# Fitting an antibody to a charged patch on an AlpA family protein

How do you grip a surface where charged and aromatic side chains sit side by side? This site on an AlpA family phage regulatory protein mixes arginine, lysine and glutamate with tyrosine and tryptophan, across helices and loops. A binder has to cover the greasy parts without leaving buried charges unpaired.

Target: MNINDNYMSWDEVCVVVGRCKSTVWRWVDKGAFPKPKRRQVDGLFIGFNRKEVEYYCRTGENPNLAEPKVK

Starting antibody Fv: VH: EVQLVESGGGLVQPGGSLRLSCAASGFTFSNKPMNWVRQAPGKGLEWVGEIKSWMKEYTTHYAESVKGRFTISRDDSKNSLYLQMNSLKTEDTAVYYCAYFRAGNSFSRNENDGEAPWGQGTTVTVSS VL: DIVMTQTPLSLSVTPGQPASISCKSSQSLLLSGVYTFLNWVLQKPGQSPQRLIYEVSKRASGVPDRFSGSGSGTDFTLKISRVEAEDVGVYYCMQLYSLKTFGQGTKLEIK

Structure prediction before any mutation:
Amino acid sequence: MNINDNYMSWDEVCVVVGRCKSTVWRWVDKGAFPKPKRRQVDGLFIGFNRKEVEYYCRTGENPNLAEPKVK
Amino acid sequence: EVQLVESGGGLVQPGGSLRLSCAASGFTFSNKPMNWVRQAPGKGLEWVGEIKSWMKEYTTHYAESVKGRFTISRDDSKNSLYLQMNSLKTEDTAVYYCAYFRAGNSFSRNENDGEAPWGQGTTVTVSS
Amino acid sequence: DIVMTQTPLSLSVTPGQPASISCKSSQSLLLSGVYTFLNWVLQKPGQSPQRLIYEVSKRASGVPDRFSGSGSGTDFTLKISRVEAEDVGVYYCMQLYSLKTFGQGTKLEIK
Repeated sequence: MNINDNYMSWDEVCVVVGRCKSTVWRWVDKGAFPKPKRRQVDGLFIGFNRKEVEYYCRTGENPNLAEPKVK
Repeated sequence: EVQLVESGGGLVQPGGSLRLSCAASGFTFSNKPMNWVRQAPGKGLEWVGEIKSWMKEYTTHYAESVKGRFTISRDDSKNSLYLQMNSLKTEDTAVYYCAYFRAGNSFSRNENDGEAPWGQGTTVTVSS
Repeated sequence: DIVMTQTPLSLSVTPGQPASISCKSSQSLLLSGVYTFLNWVLQKPGQSPQRLIYEVSKRASGVPDRFSGSGSGTDFTLKISRVEAEDVGVYYCMQLYSLKTFGQGTKLEIK
């Protein structure tokens, strides 16, 4: 898997969604936007999953957001 | 339990106005895009429009058949969805449903599907 | 607008026999190679619509195993392995890729 093809930087995400980094960070913190991936060994920022960001852009929903149970 | 309950339907003359309400309960309403769907007597389902959540700044979209005449709004503090219908025509006669549709999502497996059930609908009749 | 075309529009089936409903979209419903925006809805006689299948093949809560969905891109199929009396109603496919569009519906009856 080519990491550059699969991940977006903070700058790229901000351009695509049309908001500044602090706004997108608040979305991530609230669970409204997909969390970025980090390298397991040291926590280094890798990027945002491109496919997840594209899902958000299309739908307005976080693909990883848990849904309430039906009962 | 998860519920969507529509209200506000009734009989109205062509050219009139009507406001429908949808009360949501049992799920997190504020982060869900919501939809209105209608069904004319003896006909199939027709999507009317949607309103996104705060995540997409409450952006709305409408079917061409209602654009310019209908307005969708929501009040997240009341878990409520609204449909303002103006310049009503006889072809707007239908049962109106509010709905949440889960968009395509390959990783939300069978965790209670993330779908709200459809409500019972509210009937709008537009006639002289 | 994406047009959704269902075939057949009416289907009469002997109980215990399989049923198959086709749904074709005028455009691909696939996003990013992984997300497909196709749902199925069932409306039983005299009832509100109910959830059946989402994301092509995922059964909604309470939907029996005899219902299965498949397909990709523009061509989708709903299958019922053994039709039961409770399965009568109108089946709609629905795209959520660009706005929302329902197919015309397929009426399933028991003969």

The structures and outcomes here all come from a structural model, so they are plausible predictions that remain unverified. H: and L: mark the antibody's heavy and light chains, each numbered sequentially, and target residues have no prefix.

At the start, the light chain lies along the helix carrying K51, Y55 and R58. CDR-H2 reaches R19, W27 and Y56, while CDR-H1 and CDR-H3 meet the loop running through E61. Each variant is compared with the baseline, the best design so far, and is carried forward only if it improves on it.

## 1. H:P33→D

Does the H:P33→D variant bind less or more avidly than the baseline? Far less avidly, the model predicts. This CDR-H1 proline rests against E61, and with aspartate there is no reliable pose. Setting one negative charge beside another is a likely cause, as is losing proline's stiffness.

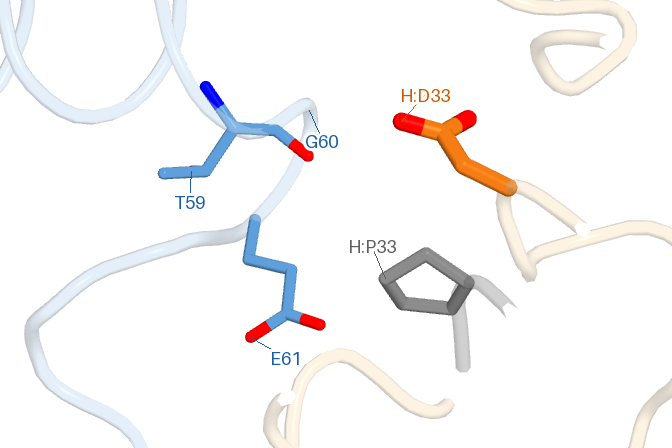
H:P33→D near T59, G60 and E61, with the old side chain in gray, the new one in orange and the target's residues in blue. These views use one predicted model apiece and draw its polar contacts as dashes; the text counts only contacts that most of the models share.

## 2. L:Y97→Q

Does L:Y97→Q compromise binding? Yes, predicted binding suffers badly. The CDR-L3 tyrosine lies against R58 and hydrogen-bonds to it through the backbone, whereas the glutamine variant cannot be placed with confidence. Glutamine has the same backbone, which points to the missing ring as the problem.

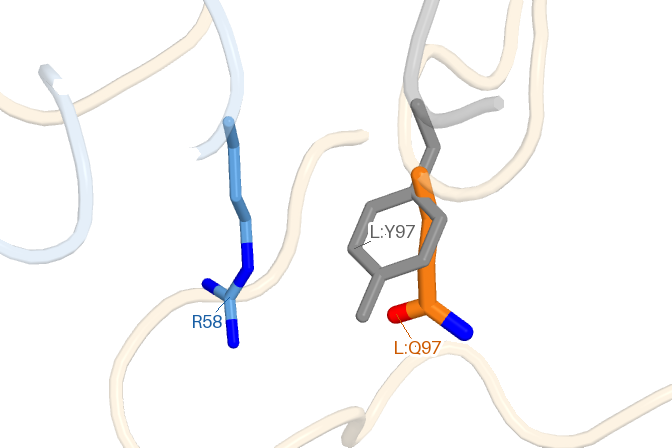
L:Y97→Q beside the target's R58.

## 3. L:Y97→W

Is L:Y97→W affinity-enhancing, affinity-reducing or affinity-neutral? About neutral in the model, so tyrosine stays. Tryptophan keeps both the backbone hydrogen bond and the packing with R58. Either flat aromatic face seems to suit the arginine, with no evident reward for extra size.

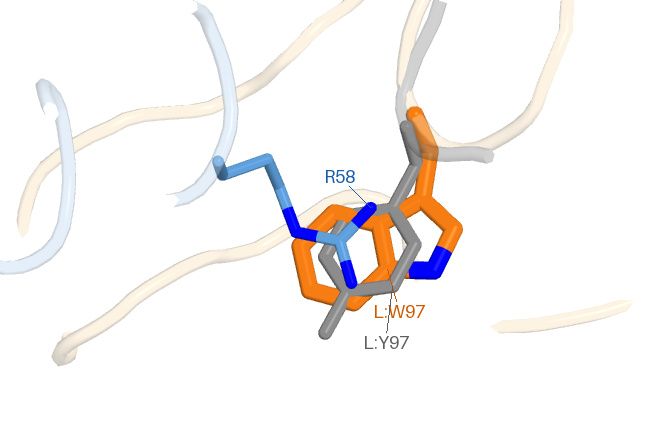
L:Y97→W beside the target's R58.

## 4. L:Y97→T

Does the antibody hold on less or more tightly with L:Y97→T? Much less tightly, by prediction. The tyrosine's fit against R58 gives way to an uncertain pose. Threonine, like glutamine, is polar and has no ring, so the variants here together suggest a need for a broad aromatic surface.

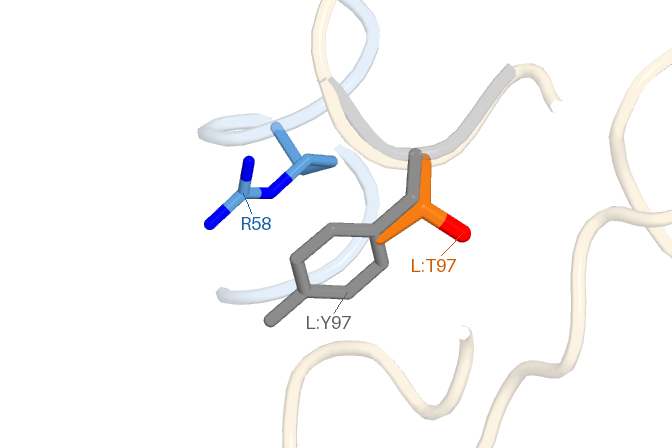
L:Y97→T near R58, with the variant laid onto the earlier design's pose.

## 5. L:F37→Q

Is binding harmed by L:F37→Q? Yes, modelled binding is severely weakened. This CDR-L1 phenylalanine nestles against Y55, R58 and T59, and the model finds no convincing arrangement for the variant. A flexible polar amide is probably a poor cover for this face of the helix.

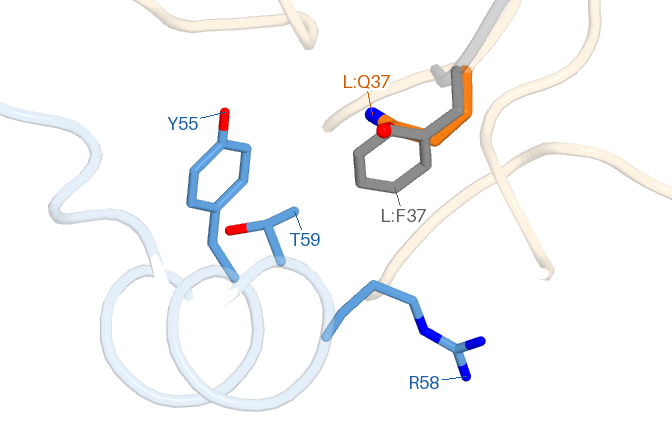
L:F37→Q near Y55, R58 and T59, with the variant laid onto the earlier design's pose.

## 6. H:S53→R

Does H:S53→R raise affinity, lower it or leave it alone? It lowers predicted affinity. The CDR-H2 serine only grazes G60, and with arginine the pose becomes doubtful. So light a contact explains little, though a long charged side chain may not fit here.

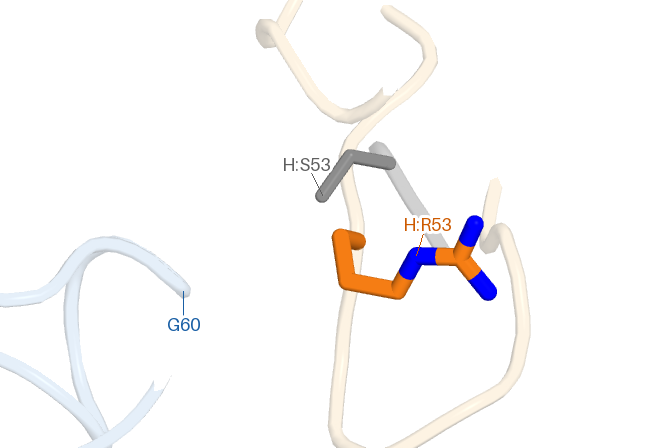
H:S53→R near G60, with the variant laid onto the earlier design's pose.

## 7. H:F107→Y/H:D113→W

Is binding less or more avid with H:F107→Y/H:D113→W? More avid, the model says, and this CDR-H3 pair joins the baseline. H:F107 lies against P63 and N64, while its tyrosine successor only brushes N64. H:D113 has no lasting contact, but tryptophan there reaches L65 and P68. Elsewhere, H:M55 gains contact with W27.

The tryptophan's new nonpolar packing could explain the gain, although this trial cannot separate the two replacements.

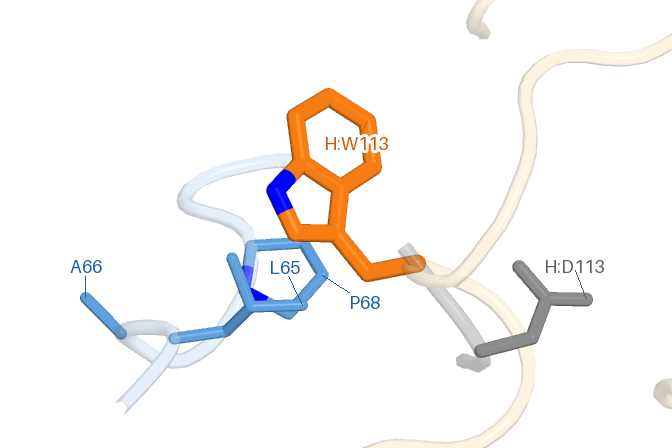
H:D113→W near L65, A66 and P68, with the old binder laid onto the new pose.

## 8. H:R102→I

Does H:R102→I impair binding? Yes, computed binding weakens. This CDR-H3 arginine forms a salt bridge with E61, hydrogen-bonds to the backbone of N62 and P63, and leans on L65. Isoleucine makes no stable contact, and its hydrocarbon side chain cannot supply those polar bonds, which probably accounts for the loss.

Among other shifts, H:Y100 loses its hydrogen bond to E61, H:W54 and H:M55 leave W27, and H:N31 picks up L65.

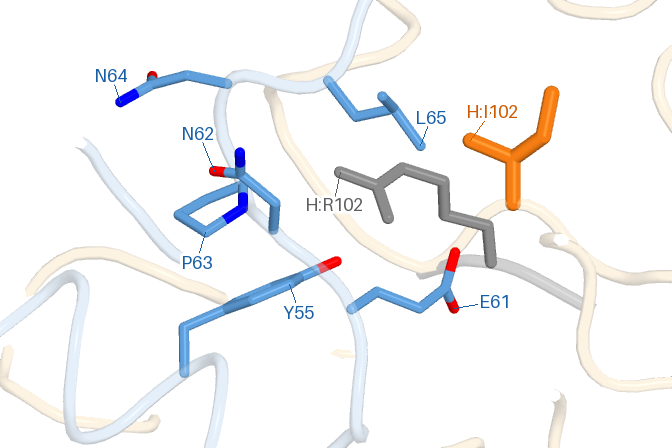
H:R102→I beside Y55 and the loop from E61 to L65.

## 9. H:K52→R

Would you class H:K52→R as enhancing, reducing or neutral for affinity? Reducing, in the prediction. The CDR-H2 lysine skims R58 and T59. Arginine adds a hydrogen bond to the R58 backbone, but the salt bridge between H:R102 and E61 disappears. The new bond appears to be worth less than the lost charge pair.

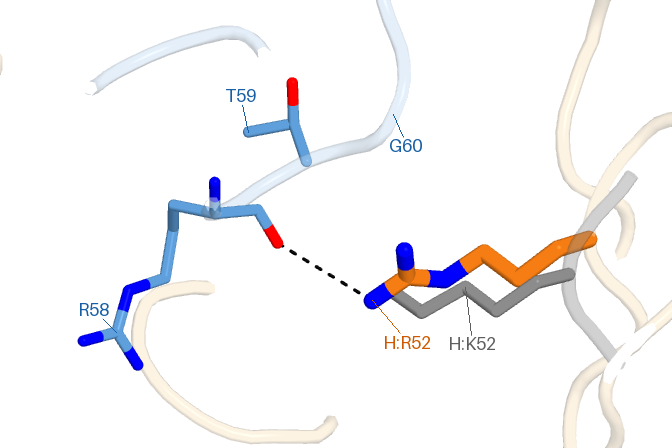
H:K52→R near R58, T59 and G60.

## 10. H:F101→L

Does the H:F101→L variant bind less or more strongly? It is expected to bind more strongly, and becomes the baseline. Both phenylalanine and leucine make only glancing contact with E61, so the contacts do not explain the gain. Leucine may sit more comfortably within CDR-H3 itself.

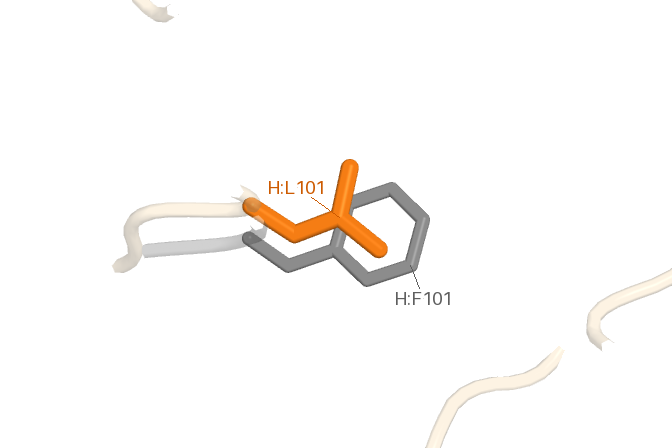
H:F101→L, with no target residue close enough to be drawn.

## 11. L:S32→I/L:Y35→A

Is binding compromised by L:S32→I/L:Y35→A? Yes, and the predicted loss is large. In CDR-L1, L:S32 touches K51 and hydrogen-bonds to E54, while L:Y35 spans K51, Y55 and P63. The variant has no dependable pose. Isoleucine lacks serine's hydroxyl and alanine lacks tyrosine's ring, so either or both could be responsible.

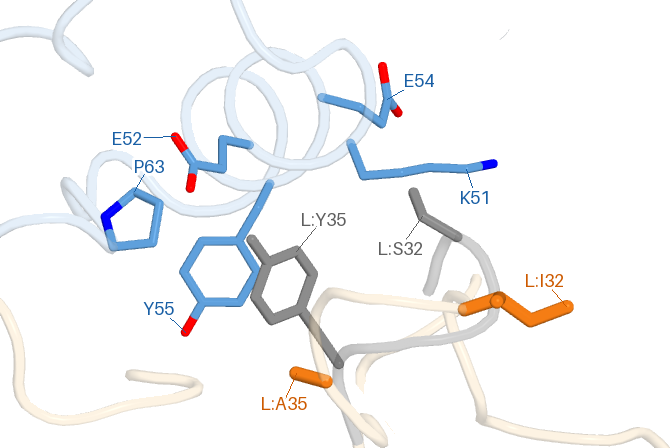
L:S32→I/L:Y35→A near K51, E54, Y55 and P63.

## 12. H:W113→D

Does H:W113→D enhance affinity, reduce it or make no difference? It reduces modelled affinity, so tryptophan stays. In the current baseline the ring rests on E67. Restoring aspartate leaves no persistent contact, and H:R102 also slips off L65.

This supports a role for tryptophan in the gain of trial 7. It probably offers the target's loop a broad surface, where aspartate is short and shares the charge of E67.

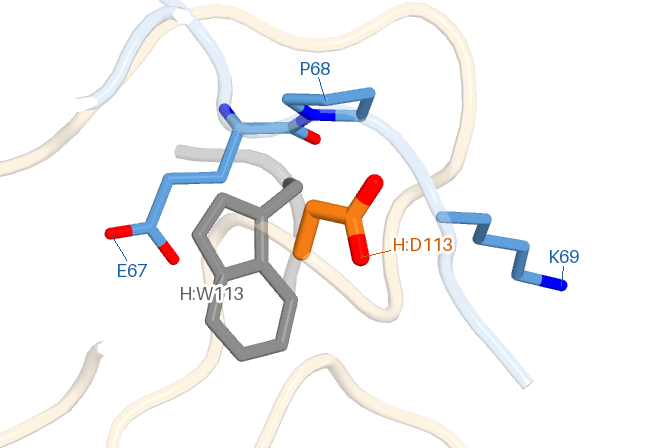
H:W113→D near E67, P68 and K69, with the old binder laid onto the new pose.

## 13. H:W54→Y

With H:W54→Y, is the target bound less or more avidly? More avidly, by prediction, and the replacement is carried forward. The CDR-H2 tryptophan presses against W27, whereas tyrosine only brushes R19, W27 and K30. Lighter contact does not itself explain an improvement, though the smaller ring might be easier to accommodate.

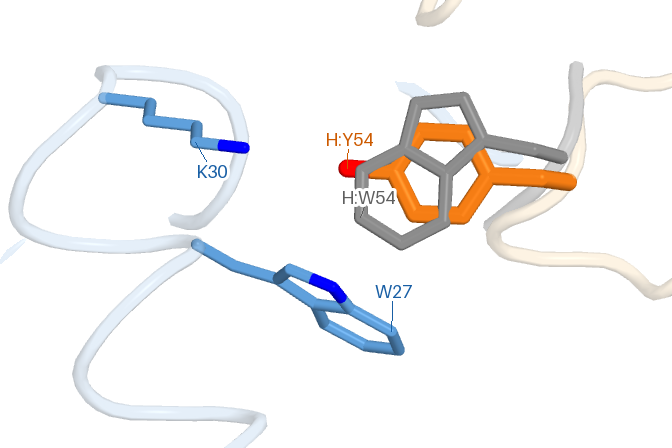
H:W54→Y near W27 and K30.

## 14. L:L31→F/L:S98→G

Does L:L31→F/L:S98→G weaken binding? No, predicted binding is about the same, and the baseline stands. In CDR-L1, leucine contacts Y55 and R58, while phenylalanine contacts E54 and R58. In CDR-L3, serine and glycine alike hardly reach R58.

Elsewhere, H:N105 gains a hydrogen bond to the L65 backbone, and L:S32 trades its packing against K51 for a backbone hydrogen bond. These exchanges may roughly cancel.

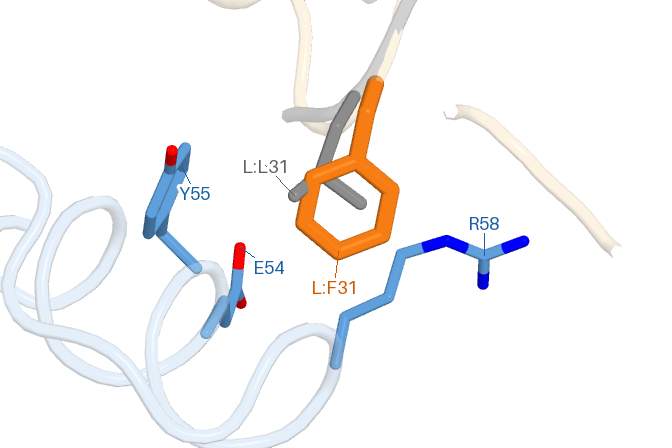
L:L31→F near E54, Y55 and R58.

## 15. L:Y35→A

Is L:Y35→A on its own affinity-enhancing, affinity-reducing or affinity-neutral? Strongly affinity-reducing in the model. Alanine keeps none of the tyrosine's contacts with K51, Y55 and P63. L:S32 also loses K51 and E54, and H:W113 leaves E67. New contacts from L:V34 to Y55 and from L:Y97 to R58 do not make up the difference.

The ring seems to bridge helix and loop while steadying its neighbours. Its removal could suffice to explain trial 11, although L:S32→I remains untested alone.

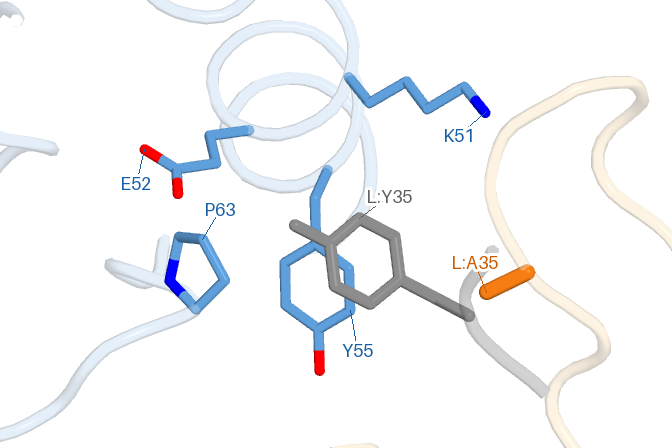
L:Y35→A near K51, E52, Y55 and P63.

## The resulting design

The best design of the series carries H:W54→Y/H:F101→L/H:F107→Y/H:D113→W. It has a confidently modelled interface and is predicted to bind far better than the start.

Final sequence: VH: EVQLVESGGGLVQPGGSLRLSCAASGFTFSNKPMNWVRQAPGKGLEWVGEIKSYMKEYTTHYAESVKGRFTISRDDSKNSLYLQMNSLKTEDTAVYYCAYLRAGNSYSRNENWGEAPWGQGTTVTVSS VL: DIVMTQTPLSLSVTPGQPASISCKSSQSLLLSGVYTFLNWVLQKPGQSPQRLIYEVSKRASGVPDRFSGSGSGTDFTLKISRVEAEDVGVYYCMQLYSLKTFGQGTKLEIK

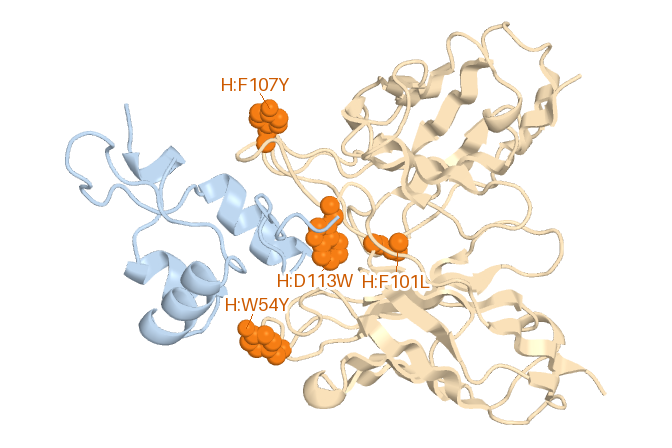
The whole final complex, with the target in pale blue, the binder in pale orange and the side chains that differ from the start as orange spheres.

## What this target wants

Along the helix, the predictions favor aromatic rings: tyrosine at L:35 against K51, Y55 and nearby P63, phenylalanine at L:37 against Y55 and T59, and tyrosine or tryptophan at L:97 against R58.

Along the following loop, they favor complementary charge supported by packing. Arginine at H:102 pairs with E61 and bonds to the loop's backbone, H:P33 and H:Y100 flank E61, and tryptophan at H:113 lies against E67. The salt bridges from H:K32 to E67 and from H:E57 to R19, and the packing of H:M55 and H:K56 around Y56, also feature in the interface, though no trial varies those residues.

Where contact is light, the smaller option tested fares better on the heavy chain: lysine over arginine at H:52, serine over arginine at H:53, tyrosine over tryptophan at H:54 and leucine over phenylalanine at H:101.

The predictions argue against small or polar nonaromatic substitutes for the light chain's contacting rings, against aspartate near E61 or E67, and against adding a hydrogen bond at the expense of the E61 salt bridge.